# Shaping a nanobody against a Legionella isomerase

The target is a putative 5-carboxymethyl-2-hydroxymuconate Delta-isomerase from Legionella.

Target sequence: MPHLTLEYSSNIIEKDKLLSFFSECHAILATSLPANLASCKSRALCSDIFYIADGDSKHAFIHLDIKVMAGRSDETLQSTAHQLMELLNIYFEESMKKFQLQISIEISELGEFFLKSTR

Starting nanobody: QVQLQESGGGLVQAGGSLRLSCAKSGRSSNIISMGWFRQAPGKEREFVAAILWSAGGTNYADSVKGRFTILRDKGMNTAYLQMNSLEPEDTAVYYCAASNNVRMREENVDFWGQGTQVTVSS

Modelled complex:
Amino acid sequence: MPHLTLEYSSNIIEKDKLLSFFSECHAILATSLPANLASCKSRALCSDIFYIADGDSKHAFIHLDIKVMAGRSDETLQSTAHQLMELLNIYFEESMKKFQLQISIEISELGEFFLKSTR
Amino acid sequence: QVQLQESGGGLVQAGGSLRLSCAKSGRSSNIISMGWFRQAPGKEREFVAAILWSAGGTNYADSVKGRFTILRDKGMNTAYLQMNSLEPEDTAVYYCAASNNVRMREENVDFWGQGTQVTVSS
């Protein structure tokens, strides 16, 4: 059951492409982990107030946090992160050109006390 | 196995346009991207354009940006390459490609088409 959170600084350009970006993320996770497509959930959080390094307006950030069920190998998680990084580079190309954009991904396992309703 | 069938190649004068099609058939594997590579005589095969199959994110080689447009129709299982403002340097065999990778590179293509010749005359 992957949970994706995309956090980004408010100066990012491609806000109209976020739903398409999540759709591609879910397709990648369904293939790479693999994950059940029906269990993937994504949300975007805009950081309206942000400060990076020296505070220069040229700075921007995107951070993709992904929590998945335990049981995948390190190689599978690394391959998945690489694919998602390539996707970020495609989808946010304009922001990468306009800003000094820092992009990061973290994949972690859901904790041992994770509970879900399966109605 | 996935099978790829290109069509739409041919001879065109410089400044002209062509549209390539690539129909995907056979048992679906987990294809993430489709695209085109091209190989001019005496050169290595090079990336041209790719489209992400789910939502249509695109990327292009610098040499074709602004002139070529990649499109897909999921219902027809077909990708299209609209090639405008063709130059003699665009003369090559164009290969449709499908990959289980987001960033398509020659070494990570899972399925290749047979190739279609595009010739741009002066």

The site spans two helical stretches of the target, Ser20 to Thr31 and Gln83 to Glu93, which mix polar and hydrophobic side chains. Both chains are numbered sequentially, without an antibody scheme. Every structure and outcome here comes from computer prediction rather than experiment. Each design changes the binder and is compared with the working design, the best so far.

## 1. Leu52Asp/Ala55Lys/Val102Thr

In CDR2, Leu52 rests against target Glu24, and Ala55 against Ser20 and Glu24. In CDR3, Val102 touches target Ile28, Gln83, Glu86 and Leu87. What happens when all three become polar or charged?

Prediction: Predicted binding is much weaker, and no reliable pose emerges. Asp52 may repel target Glu24, and Thr102 may suit its hydrophobic neighbours poorly, but the three effects cannot be separated.

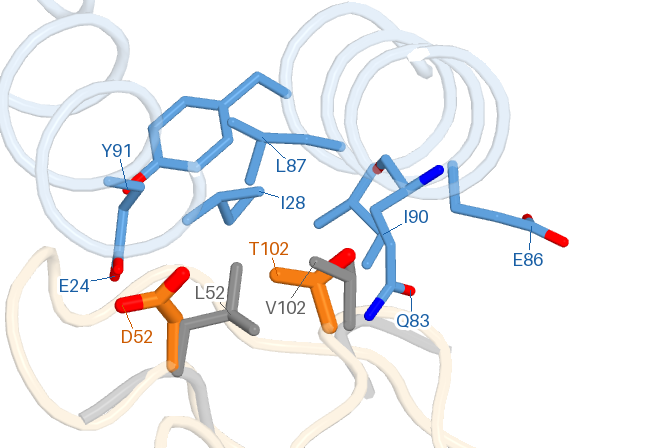
Val102Thr and Leu52Asp overlaid on the earlier pose near target Glu24, Ile28 and Leu87, with old side chains gray, new ones orange and target residues blue. Each close-up shows one of several predicted models, with close polar atoms joined by dashes; the discussion ignores those that don't recur across predictions.

## 2. Ser54Ile

Ser54 in CDR2 hydrogen-bonds to target Ser23 and, through a backbone bond, to Glu24. How does isoleucine fare here?

Prediction: It comes out far behind, with no dependable placement on the target. A branched hydrophobic side chain probably crowds this close approach to the helix.

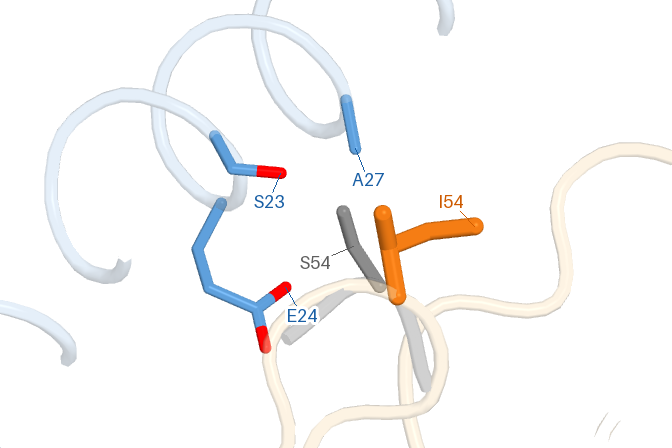
Ser54Ile overlaid on the earlier pose beside target Ser23, Glu24 and Ala27.

## 3. Asn101Gln

Asn101 in CDR3 touches and hydrogen-bonds to target Gln83. What does one extra methylene do?

Prediction: Predicted binding is improved, and this becomes the working design. Gln101 keeps both interactions, perhaps at a more comfortable reach. Binder Ile32 shifts from target Thr31 to Ala27, while binder Val102 loses its contacts with Gln83.

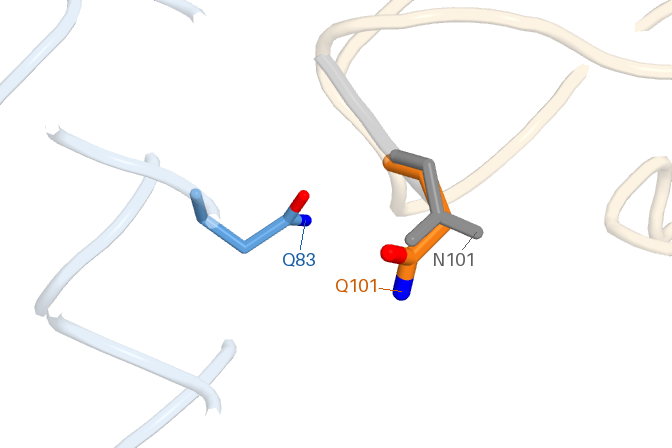
Asn101Gln beside target Gln83.

## 4. Asn100Tyr

Asn100 in CDR3 makes a backbone hydrogen bond with target Gln83. Does an aromatic ring change matters?

Prediction: Predicted binding is essentially unchanged, so Asn100 stays. Tyr100 leans on target Thr31 instead of bonding to Gln83, and binder Asn30 and Ile32 also gain Thr31 contacts. The gains and losses may cancel.

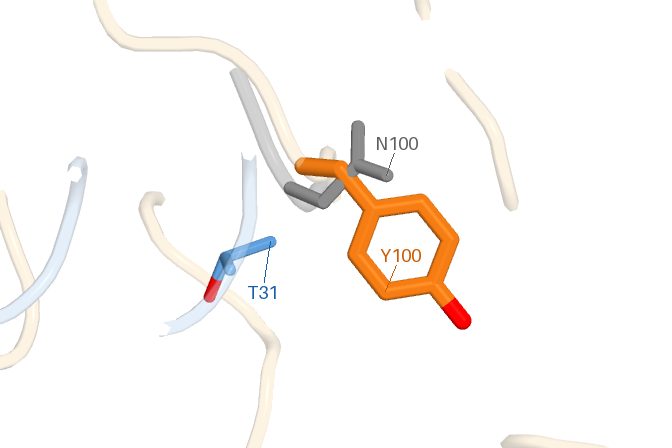
Asn100Tyr beside target Thr31.

## 5. Ile32Phe/Gly57Val/Gln101Arg

Ile32 in CDR1 sits against target Ala27 and Ile28, Gly57 in CDR2 grazes target Glu24 and Tyr91, and Gln101 bonds to target Gln83. What follows from enlarging all three?

Prediction: This design comes out behind. Phe32 adds target Thr31 and Val57 meets target Tyr91, but Arg101 only brushes the surface. Binder Ser54 also loses its hydrogen bonds to the target, so the new packing may not repay the lost polar contacts.

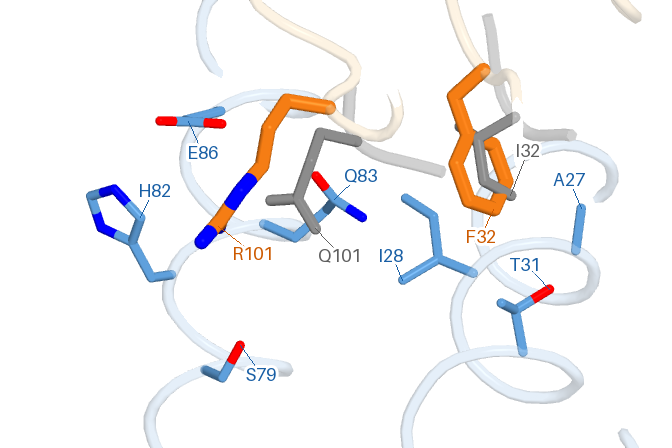
Ile32Phe and Gln101Arg with target Ala27, Ile28, Thr31 and Gln83.

## 6. Leu52Ala/Val102Tyr

Leu52 touches target Glu24, while Val102 nestles among target Ile28, Glu86 and Leu87. What if the first shrinks and the second grows?

Prediction: Predicted binding is sharply reduced, leaving no trustworthy pose. Alanine may remove useful packing and tyrosine may overfill valine's space; either could be responsible.

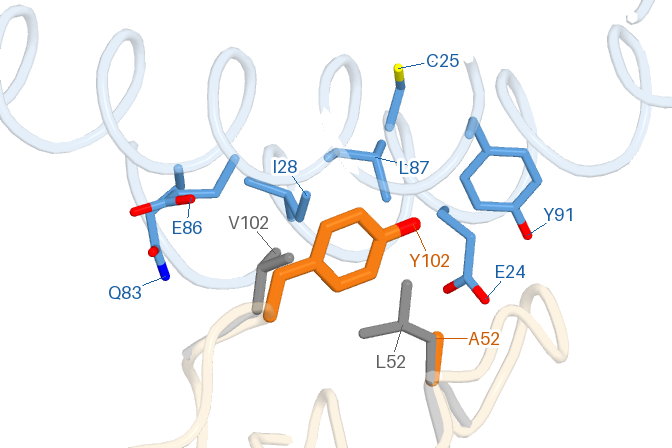
Val102Tyr and Leu52Ala overlaid on the earlier pose near target Glu24, Ile28 and Leu87.

## 7. Ser54His/Gln101Leu

Ser54 hydrogen-bonds to target Ser23 and Glu24, and Gln101 to target Gln83. How do histidine and leucine compare?

Prediction: The pair gives weaker predicted binding. His54 keeps target Glu24 and reaches Ala27 but drops the Ser23 bonds, and Leu101 touches target Gln83 without bonding. Binder Gly56 and Asn100 lose backbone bonds too, suggesting that both loops are disturbed.

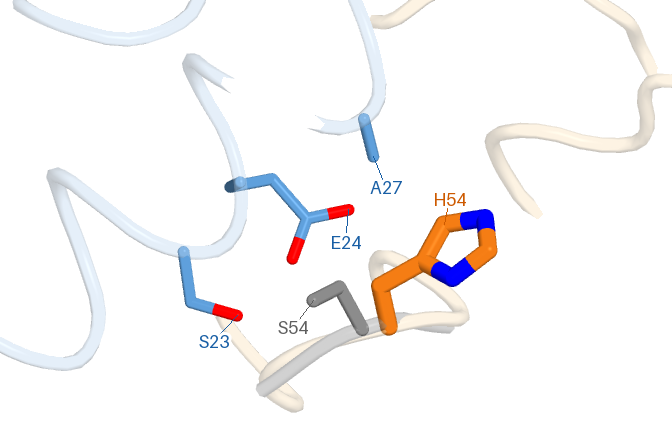
Ser54His beside target Ser23, Glu24 and Ala27.

## 8. Ala55Gly/Gln101Tyr/Arg103Leu

Ala55 contacts target Ser20 and Glu24, and Gln101 bonds to target Gln83. Arg103 in CDR3 lies along target Glu86 and Ile90, forming a salt bridge with the glutamate. What do these changes do together?

Prediction: They come out ahead and enter the working design. Gly55 makes backbone bonds to target Glu24 and now Tyr91, Tyr101 rests on target Gln83, and Leu103 keeps arginine's packing partners. Glycine's flexibility may help CDR2 settle, though its effect is not isolated.

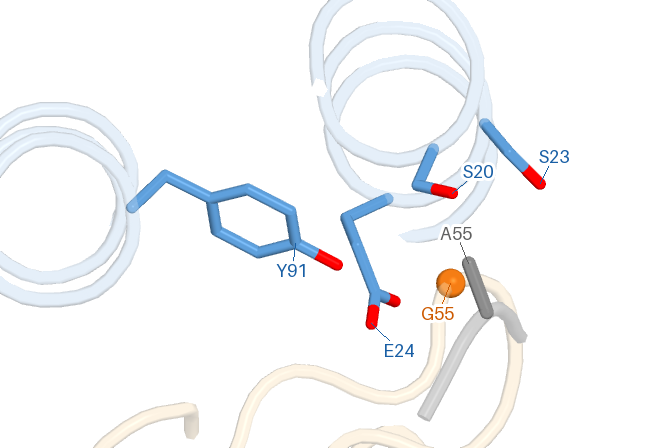
Ala55Gly with target Ser20, Ser23, Glu24 and Tyr91.

## 9. Leu103Arg

Leu103 lies against target Glu86 and Ile90. What does restoring arginine do?

Prediction: Predicted binding stays about level, and Leu103 is kept. Arg103 touches the same residues and recovers the salt bridge, which apparently adds little, perhaps because water competes for both charges. This also suggests that design 8 owes its gain mainly to its other changes.

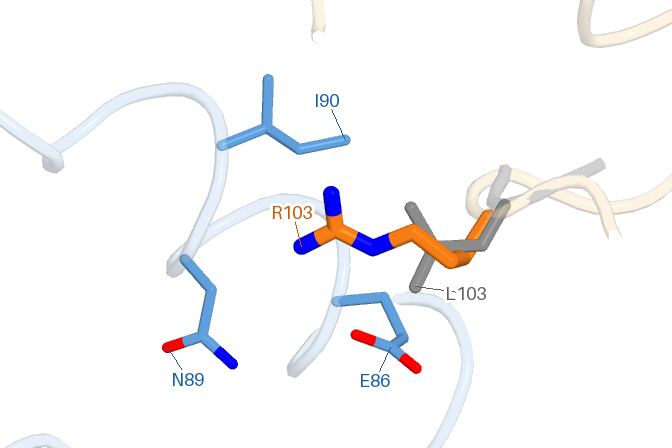
Leu103Arg with target Glu86, Asn89 and Ile90.

## 10. Ile32Arg

Ile32 covers target Ala27 and Ile28. How does a long, charged side chain fare there?

Prediction: The design falls far behind. Arg32 still touches target Ile28 and hydrogen-bonds to Thr31 and Gln83, but binder Tyr101, Val102 and Leu103 each lose a contact. Arginine probably suits the hydrophobic patch poorly and unsettles CDR3.

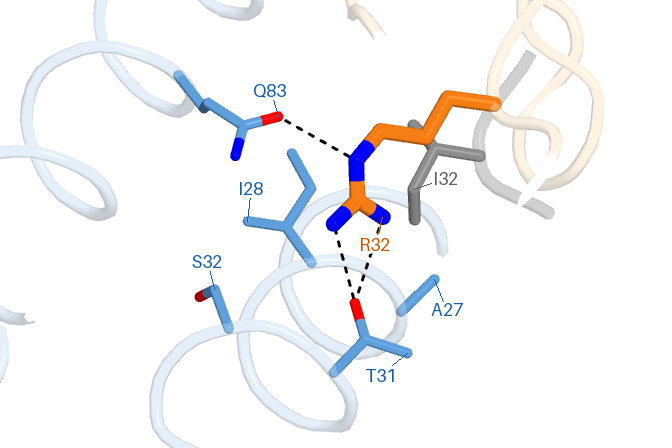
Ile32Arg with target Ala27, Ile28, Thr31 and Gln83.

## 11. Gly55Trp/Tyr101Asn

Gly55 makes backbone bonds to target Glu24 and Tyr91, and Tyr101 touches target Gln83. What if the first gains a ring system and the second loses its ring?

Prediction: Predicted binding drops steeply, and the pose becomes uncertain. The starting design accommodates Asn101, so crowding by tryptophan is the likelier cause.

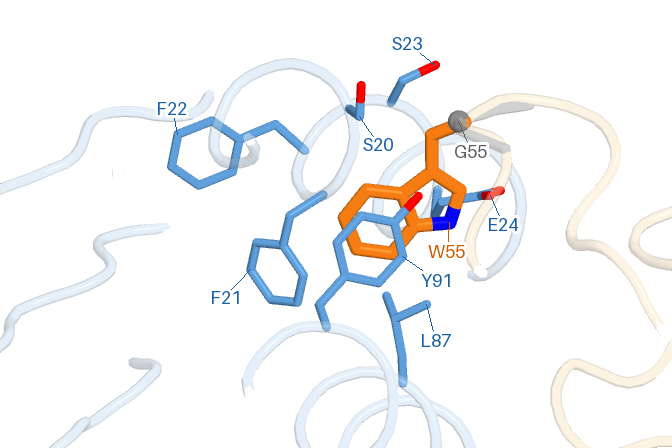
Gly55Trp overlaid on the earlier pose near target Ser20, Glu24 and Tyr91.

## 12. Leu52Asn

Leu52 rests against target Glu24. What does a polar residue of similar size do?

Prediction: Predicted binding is far weaker, with no convincing pose. This single change suggests that the position needs leucine's hydrophobic surface, whether to meet the target or to support CDR2.

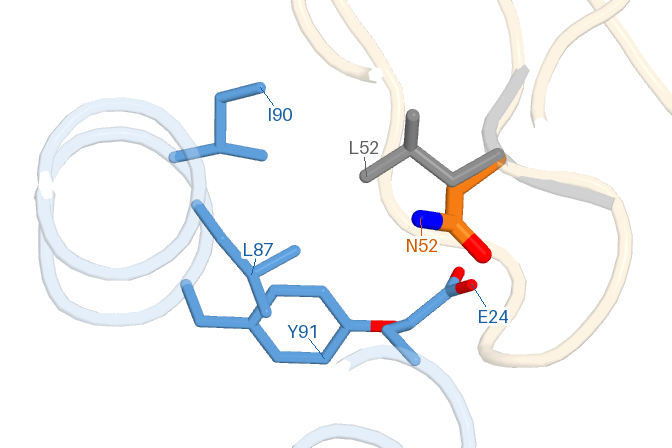
Leu52Asn overlaid on the earlier pose near target Glu24, Leu87, Ile90 and Tyr91.

## 13. Trp53Asn

Trp53 in CDR2 only grazes target Glu24. What happens when asparagine replaces it?

Prediction: The change greatly reduces predicted binding. Asn53 grazes the same residue, so the contacts do not explain the result. Tryptophan may help hold the loop in shape.

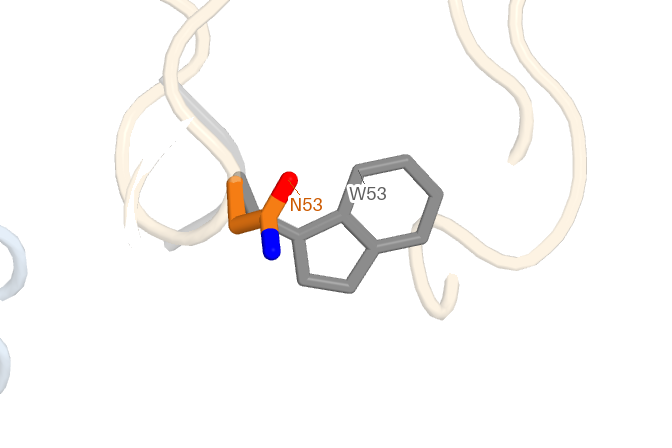
Trp53Asn, with no target residue close enough to be drawn.

## 14. Gly57Ala/Leu103Phe

Gly57 makes a backbone bond to target Tyr91, and Leu103 touches target Glu86 and Ile90. What does more bulk at both positions do?

Prediction: The pair lands well behind, a large loss. Ala57 touches target Tyr91 instead of bonding, and binder Gly55 loses its bond there too. Phe103 keeps leucine's partners, so disruption of CDR2 is a plausible but unisolated cause.

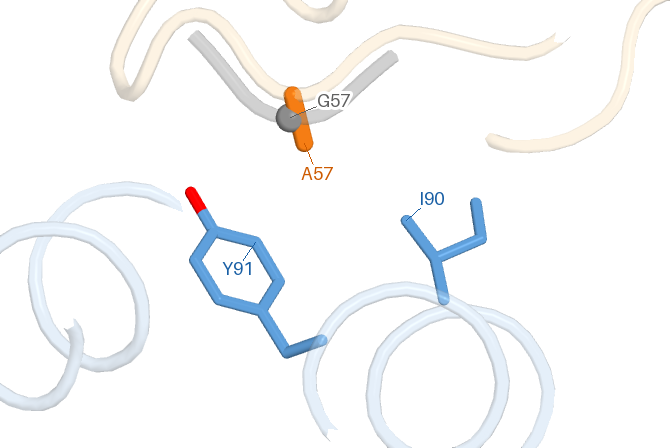
Gly57Ala beside target Ile90 and Tyr91.

## 15. Ser54Ala/Tyr101Gln

Ser54 hydrogen-bonds to target Ser23 and Glu24, while Tyr101 rests on target Gln83. What follows from making both smaller?

Prediction: Predicted binding is stronger, and both changes are kept. Ala54 fits against target Ser23 and Glu24, retaining the Glu24 backbone bond, and binder Gly57 gains another. Gln101 only skims target Gln83. A better-seated CDR2 may explain the gain, though neither change is tested alone.

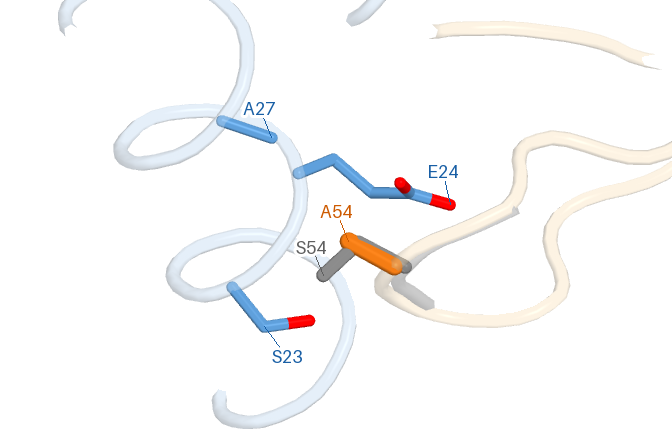
Ser54Ala beside target Ser23, Glu24 and Ala27.

## What this target wants

Design 15 is the best overall. It carries Ser54Ala/Ala55Gly/Asn101Gln/Arg103Leu, has a confidently modelled interface, and comes out far ahead of the start in the prediction.

Final nanobody: QVQLQESGGGLVQAGGSLRLSCAKSGRSSNIISMGWFRQAPGKEREFVAAILWAGGGTNYADSVKGRFTILRDKGMNTAYLQMNSLEPEDTAVYYCAASNQVLMREENVDFWGQGTQVTVSS

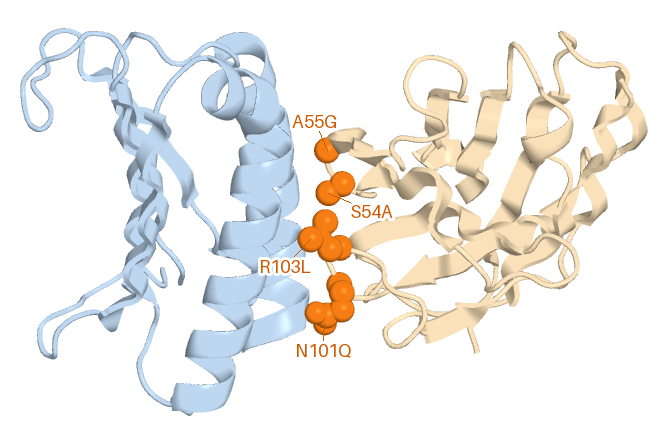
The final complex, with the target pale blue, the binder pale orange and side chains that differ from the start as orange spheres.

The predictions favor a compact CDR2, with alanine at 54 and glycines at 55 to 57 making backbone hydrogen bonds around target Glu24 and Tyr91. Beside this stretch, they favor keeping hydrophobic Leu52 and Trp53, even though the tryptophan hardly meets the target.

Modest hydrophobic side chains carry much of the remaining interface: binder Ile32 on target Ala27 and Ile28, and binder Val102 among target Ile28, Gln83, Glu86 and Leu87. Binder position 103 accepts leucine or arginine against target Glu86 and Ile90, while 101 favors glutamine over asparagine. Framework Lys65 forms a salt bridge with target Glu93, but its value is untested.

The predictions argue against bulk at binder positions 54, 55 and 57, asparagine at 52 or 53, and arginine at 32. Replacing Val102 also looks risky, although it is only changed in combination. An added hydrogen bond or salt bridge does not by itself improve predicted binding; the fit of the surrounding loops appears to matter more.